# Nanobody design against a DUF2789 domain-containing protein

The target is the DUF2789 domain-containing protein from a BD1-7 clade bacterium.

Target sequence: MYMAPITVETLFMQLGLPHSETDIARFIESHRLMKTEHLANAPFWSDAQRAFIRDAWQEDADWVQVIDELDAHLHG

Starting nanobody, numbered sequentially along the chain: DVQLVESGGGLVQPGGSLRLSCAASESDFSRSIMAWYRQGPGEQRELVAVIFSRGSAGYADSVKGRFTISRDNAKNMVYLLMSNLRPEDTAVYYCNRILGGPWGQGTQVTVSS

Computed backbone of the complex, before any changes:
Amino acid sequence: MYMAPITVETLFMQLGLPHSETDIARFIESHRLMKTEHLANAPFWSDAQRAFIRDAWQEDADWVQVIDELDAHLHG
Amino acid sequence: DVQLVESGGGLVQPGGSLRLSCAASESDFSRSIMAWYRQGPGEQRELVAVIFSRGSAGYADSVKGRFTISRDNAKNMVYLLMSNLRPEDTAVYYCNRILGGPWGQGTQVTVSS
Repeated sequence: MYMAPITVETLFMQLGLPHSETDIARFIESHRLMKTEHLANAPFWSDAQRAFIRDAWQEDADWVQVIDELDAHLHG
Repeated sequence: DVQLVESGGGLVQPGGSLRLSCAASESDFSRSIMAWYRQGPGEQRELVAVIFSRGSAGYADSVKGRFTISRDNAKNMVYLLMSNLRPEDTAVYYCNRILGGPWGQGTQVTVSS
């Protein structure tokens, strides 16, 4: 079973995105969410990425923490 | 929300070293992603280094191997150790949280040729 630590970096890797620390910082700077938007519904995900985020958020407490962390960062 | 005070800049010869400090006011600093930026004369502010809440760090290619970012969550401090400084490192250096609020005054670093 997948055993690597669940972090924002591993989330980006699972989403098929550049996942270095500077890549993630630049992503956050360019993808600010409006107060009423949640990460799981953000328009910049592909359909596959959004499905992964929604499924992981619903099914896995460790992913919930990471997804909530990223959501907070995107809201500034 | 967060007040930021940069310090530690100065005049240094090429090849020299400086350690910059950033004092952040009380907030949820320990959960923040903190970064150093710099702005040279007539240039846009650019990301130099970033440090995540648990300590993993990233660097712009132009400074990789020469600069080290660190944080002390107990003291709400971020540091930038700059080594092997070059004239092109001359800039005002700012710290901030990623997507942070107002910028501080910054600290001037001048590398004289």

All structures and binding effects here are model predictions, so experiments might show something different.

## CDR1 and CDR3 at the target's helices

In this binder, I33->P with I98->E is predicted to reduce binding sharply. In the parent sequence, I33 in CDR1 rests on target H73, and I98 in CDR3 lies against target A25, I28 and E29. The mutant has no reliable pose. Proline may distort CDR1 and glutamate may repel E29, but the two effects cannot be separated.

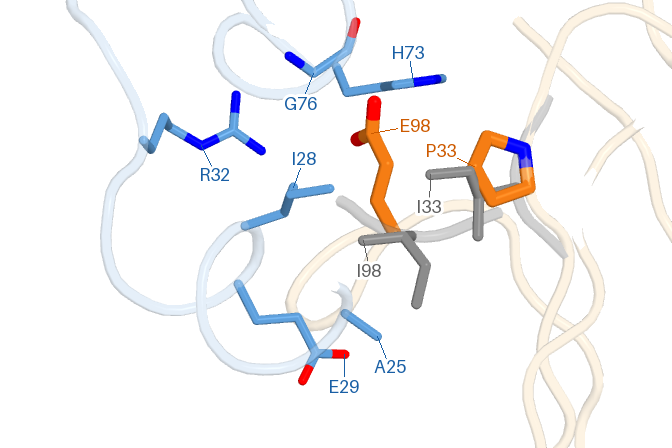
I33->P and I98->E overlaid on the parent pose near target I28, E29 and H73, with old side chains gray, new ones orange and target residues blue. The close-ups each come from a single predicted structure, whose polar contacts are dashed; only those that persist from model to model count as bonds in the text.

The L99->I mutant's modelled grip on the target is far looser than before. Binder L99 in CDR3 touches target I28, E29, R32, L74 and G76, and with isoleucine the complex cannot be placed confidently. Branching next to the backbone may suit this loop poorly.

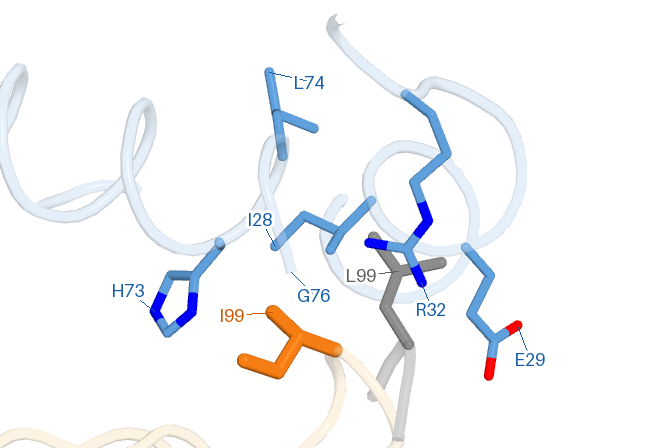
L99->I near target I28, E29, R32 and L74.

## CDR2 and neighboring CDR1

S56->D is worth a look, because it greatly impairs predicted binding. Binder S56 in CDR2 sits against target E21, and the mutant finds no dependable pose. In this parent's arrangement, the added acid may be too close to that glutamate.

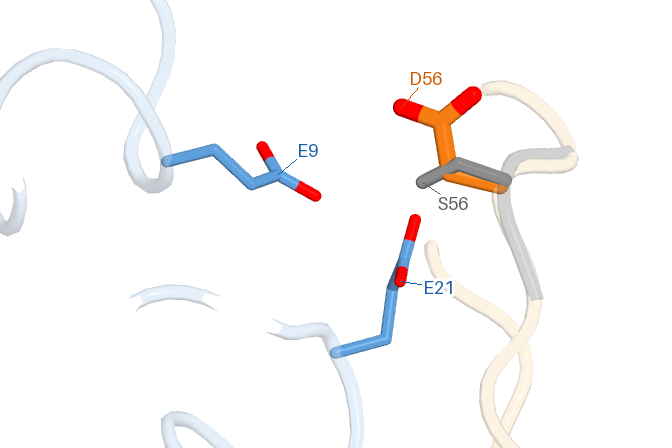
S56->D overlaid on the parent pose, with target E9 and E21.

Following I33->V, S53->R and G58->R, the complex shows severely impaired computed binding. Binder I33 meets target H73, while in CDR2, S53 grazes target E69 and G58 grazes E21 and T22. Arginines might seem suited to these acids, yet no convincing pose emerges, and no single substitution can be blamed.

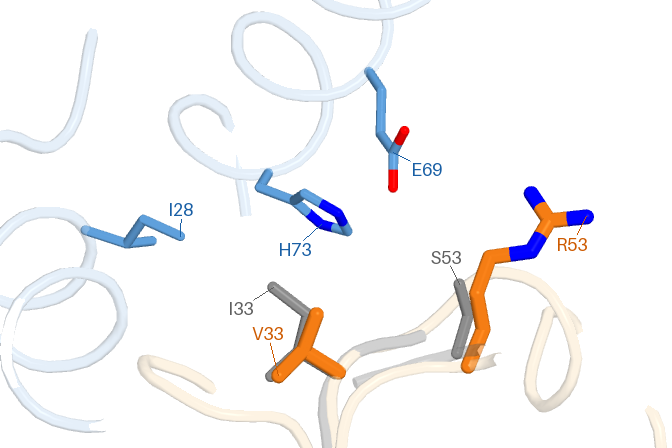
S53->R and I33->V overlaid on the parent pose, with target I28, E69 and H73.

With A57->D, predicted binding deteriorates steeply relative to the parent sequence. Binder A57 in CDR2 only brushes target E21. Charge repulsion is plausible, though the mutant's pose is too uncertain to show it.

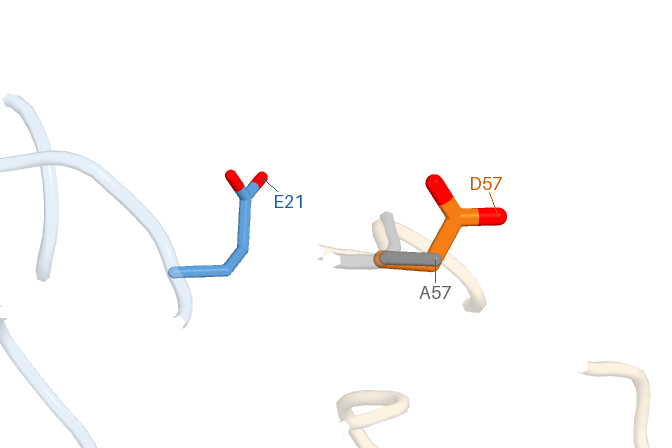
A57->D beside target E21.

In this binder, I33->W, S56->D and Y59->T together boost predicted binding, and the mutant becomes the parent sequence. Where I33 reaches only target H73, W33 lies against V8, I28, E69, L70 and H73, with a hydrogen bond to E69 and a backbone hydrogen bond to H73. Its broad ring appears suited to this partly nonpolar surface. Binder D56 now sits against target E9 despite their like charges, and T59 grazes T22 as tyrosine did.

Elsewhere, binder F52 gains target V8, S53 hydrogen-bonds to E69, and R54 bonds to the backbone of I6. Binder I98 and L99 let go of target E29. Tryptophan is the likeliest contributor, although this mutant does not isolate it. S56->D, harmful alone, is tolerated in this company.

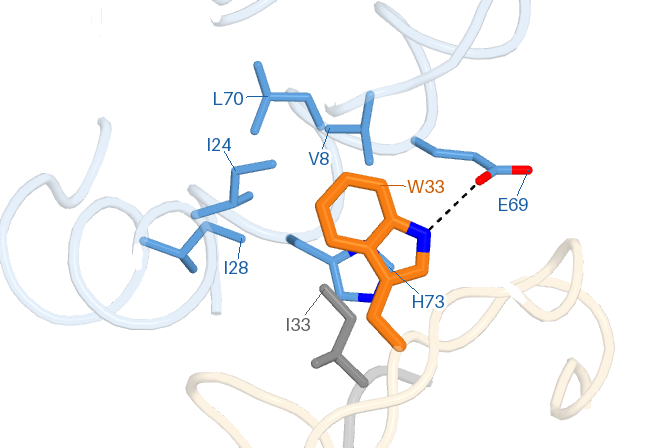
I33->W among target V8, I28, E69, L70 and H73.

The F52->L mutant's predicted grip is looser than before. Binder F52 in CDR2 covers target V8, E21 and I24, whereas leucine keeps only E21. Binder W33 picks up I24, and D56 moves against the like-charged E21. In this parent, the rearrangement apparently fails to make up for the ring.

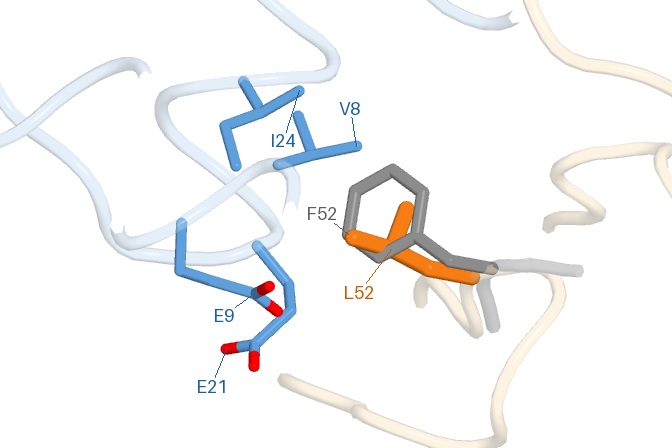
F52->L with target V8, E9, E21 and I24.

## The rim and center of the CDR1 and CDR3 surface

D28->T is worth a look, because it improves modelled binding, and it is carried forward. Neither side chain at this CDR1 position touches the target steadily, though binder framework residue L47 gains target R26. Removing a negative charge might help against an acidic surface, but the contacts offer no clear explanation.

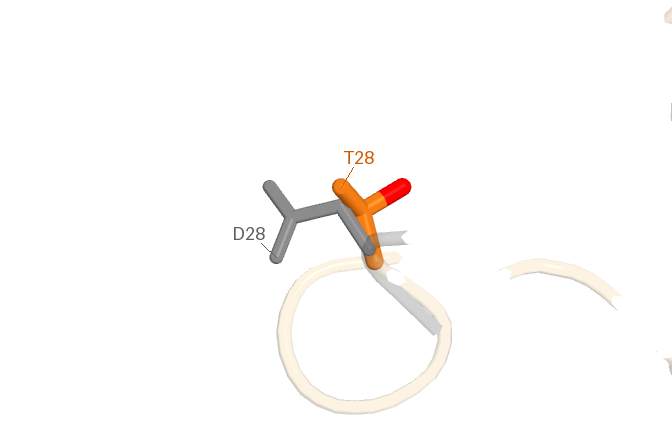
D28->T, with no target residue close enough to draw.

Following L99->G, the complex shows improved predicted binding, and glycine joins the parent sequence. Leucine's packing against target I28, R32, L74 and G76 gives way to a backbone hydrogen bond with R32. Binder F52 gains target E9, and V50 loses A25. Given the earlier isoleucine result, backbone freedom may matter more here than nonpolar bulk.

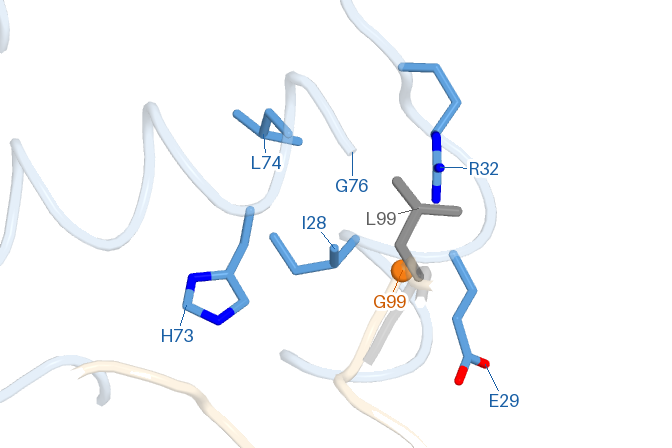
L99->G near target I28, R32, L74 and G76.

With W33->I, computed binding deteriorates sharply. Isoleucine retains the packing and backbone bond with target H73, but loses V8, I28, L70 and both kinds of contact with E69. Binder V50 regains target A25, while F52 and D56 come off E9 and D56 nears E21. This reversal isolates tryptophan and suggests that its reach anchors the interface.

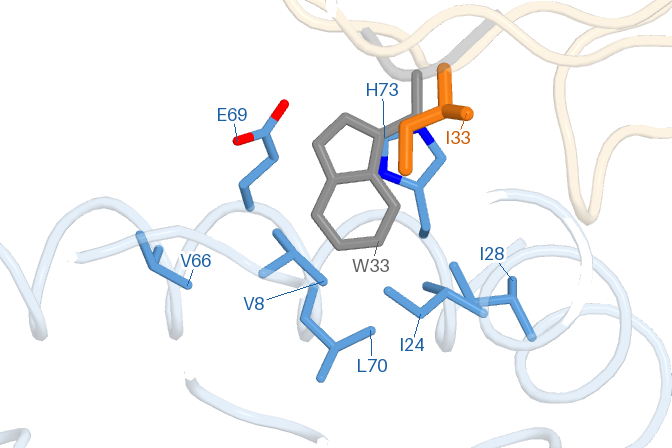
W33->I among target V8, I28, E69, L70 and H73.

In this binder, R31->P with W33->L reduces predicted binding drastically. Binder R31 in CDR1 only skims target E69 and H73, whereas W33 is deeply engaged, and the mutant has no trustworthy pose. Losing the ring could be enough, though proline may also disturb the loop.

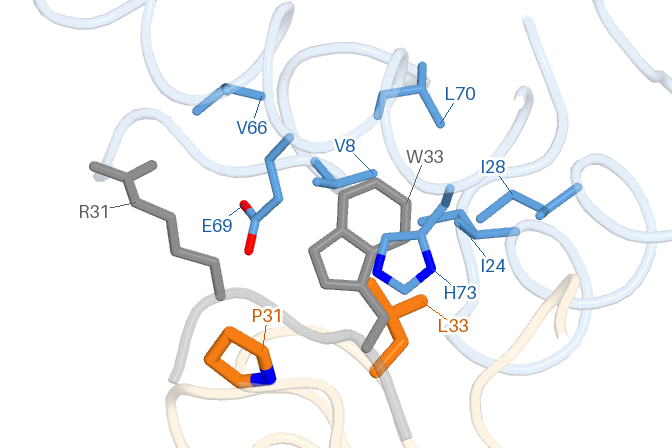
W33->L and R31->P, with target V8, I28, E69, L70 and H73.

The G100->R mutant's modelled grip is not appreciably tighter or looser than before. Neither residue at this CDR3 position makes a lasting target contact, which probably explains the tolerance. The parent sequence keeps glycine.

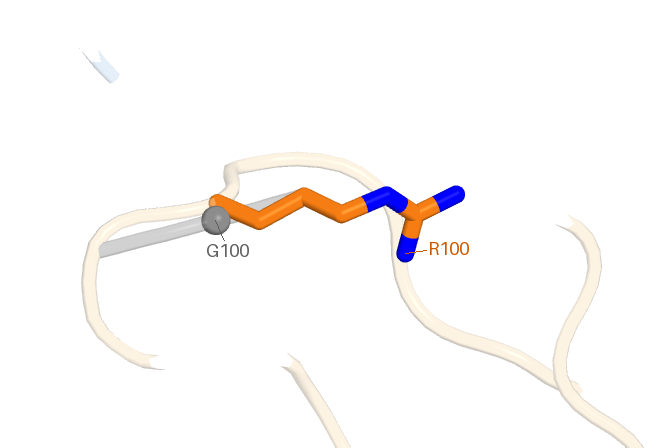
G100->R, with no target residue within drawing range.

## The loops facing target E9, E21 and E69

F52->L with R54->N is worth a look, because it improves predicted binding, and both substitutions enter the parent sequence. Binder L52 keeps target E9 and E21 but gives up V8 and I24. N54 in CDR2 loses arginine's hydrogen bond to the target I6 backbone and only brushes T7 and E9. As before, binder W33 picks up target I24, and D56 settles against E21.

The contacts do not readily explain the gain. F52->L alone was unfavorable in an earlier parent, so its effect seems to depend on R54->N, the intervening substitutions, or both.

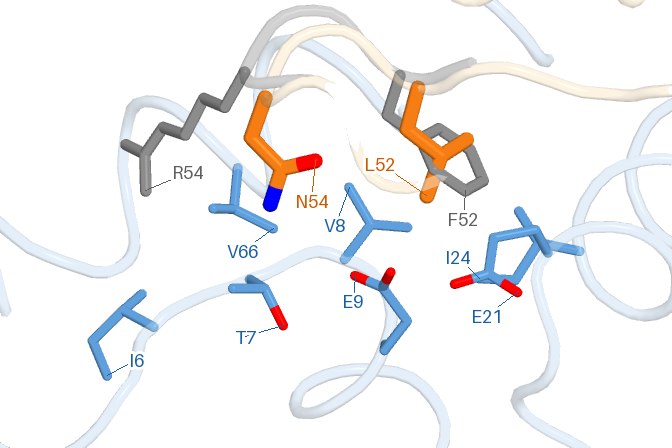
F52->L and R54->N near target I6, V8, E9, E21 and I24.

Following L52->S, the complex shows impaired computed binding. Leucine lies against target E9 and E21, while serine scarcely reaches E9. Binder W33 gains those glutamates but loses its packing on I28 and E69, and R31 also leaves E69. Some bulk at position 52 may keep the tryptophan seated.

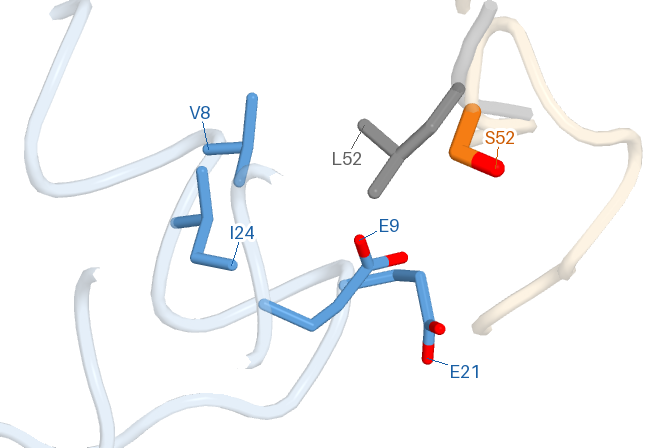
L52->S with target V8, E9, E21 and I24.

With S53->N, predicted binding deteriorates relative to the parent sequence. Both side chains hydrogen-bond to target E69, but in the mutant, binder W33 loses its own bond to E69 and R31 no longer rests on it. The larger amide may displace the glutamate from these partners.

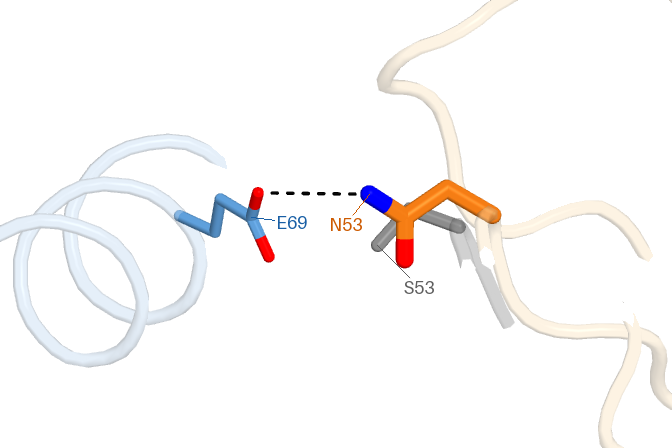
S53->N beside target E69.

In this binder, R31->K, V50->Y and S53->N greatly reduce modelled binding. In the parent, binder R31 and S53 engage target E69, and V50 in CDR2 fits against E21, T22 and A25. The mutant has no settled pose. Tyrosine may be too large for the helix face, but S53->N is already unfavorable and the lysine's share is unknown.

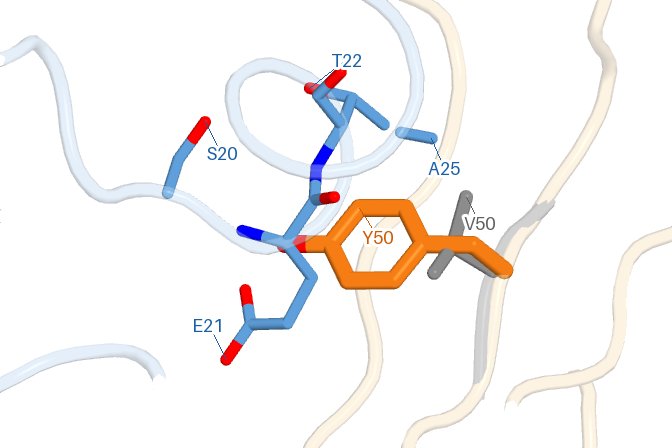
V50->Y overlaid on the parent pose, with target E21, T22 and A25.

The predicted grip of the D56->N, G58->Y and T59->N mutant is much looser than before. Binder D56 lies against target E9 and E21, while G58 grazes E21 and T22, and T59 grazes T22. Although asparagine removes a like charge, no reliable pose results. Crowding by tyrosine is one possible cause.

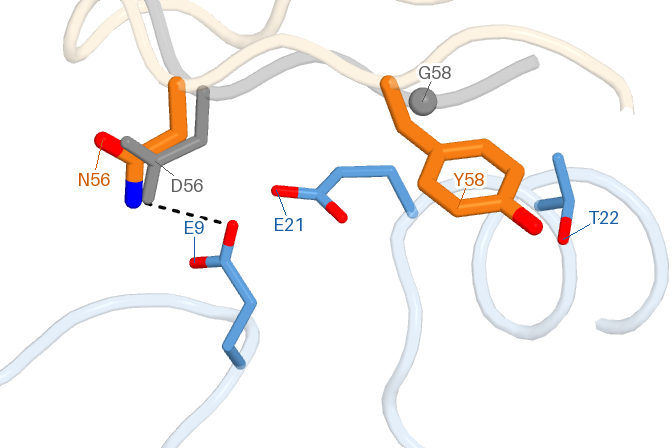
D56->N and G58->Y near target E9, E21 and T22.

The combination of S32->D, L52->I and S53->D is worth a look, because it severely impairs computed binding. Binder position 32 in CDR1 loses its light touch on target H73, and I52 merely brushes E21 where leucine packed against E9 and E21. D53 replaces the hydrogen bond to target E69 with a nearby like charge. Binder R31 also leaves E69, and D56 no longer rests on E9. Repulsion and poorer packing may both contribute.

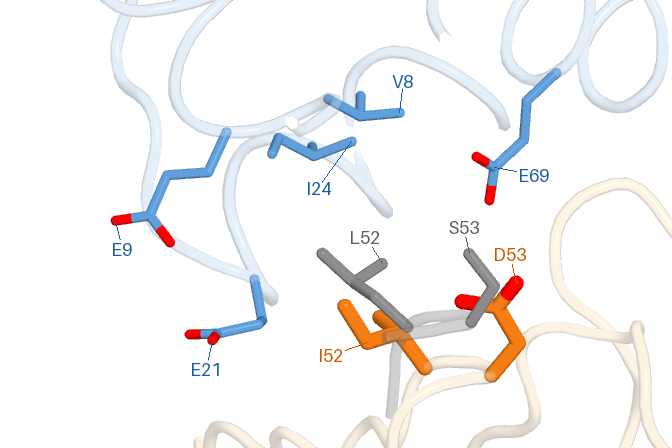
L52->I and S53->D with target E9, E21 and E69.

Following R31->Y, G58->L and I98->Y, the complex shows heavily impaired predicted binding. In the parent, binder R31 rests on target E69, G58 skims E21 and T22, and I98 fits against A25 and I28. The mutant cannot be positioned with confidence. The larger residues at 58 and 98 may crowd the helix, though neither is tested alone.

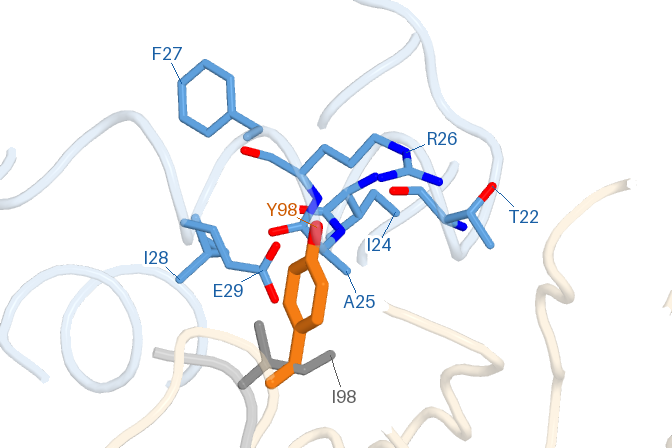
I98->Y overlaid on the parent pose, with target A25, I28 and E29.

## The assembled interface

The best design carries D28->T, I33->W, F52->L, R54->N, S56->D, Y59->T and L99->G. It is predicted to bind far better than the starting nanobody, and its interface is modelled with confidence.

Final sequence: DVQLVESGGGLVQPGGSLRLSCAASESTFSRSWMAWYRQGPGEQRELVAVILSNGDAGTADSVKGRFTISRDNAKNMVYLLMSNLRPEDTAVYYCNRIGGGPWGQGTQVTVSS

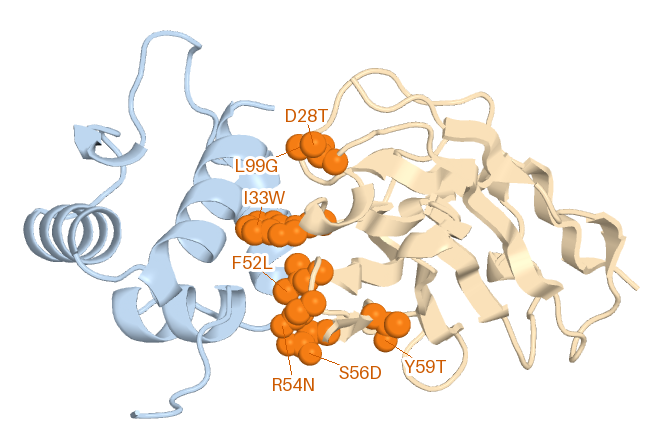
The final complex, with the target pale blue, the binder pale orange and side chains that differ from the start as orange spheres.

## What the target wants from a binder

The predictions most clearly favor tryptophan at binder position 33, spanning target V8, I24, I28, L70 and H73 and hydrogen-bonding to E69. Beside it, they favor a small hydrogen-bonding serine at 53, and leucine or phenylalanine at 52 depending on the surrounding sequence. Glycine is preferred at 99, where the backbone bonds to target R32, and threonine beats aspartate at 28 without touching the target.

The compact nonpolar V50 and I98 cover the target helix around A25, and R31 rests on target E69, although these are varied only in combinations. Unvaried binder residues complete the interface: Y37 bonds to target E29, L47 lies against T22 and R26, and R97 bonds to the backbone of A72 and G76.

The predictions disfavor smaller aliphatic residues at 33, serine at 52, asparagine at 53 and isoleucine at 99. Every combination that enlarges G58 also fares badly. New acids near the target's glutamates are generally unfavorable, with D56 tolerated in the designs built around W33. Positive charge is no guaranteed remedy, since none of the mutants that add arginine improves predicted binding.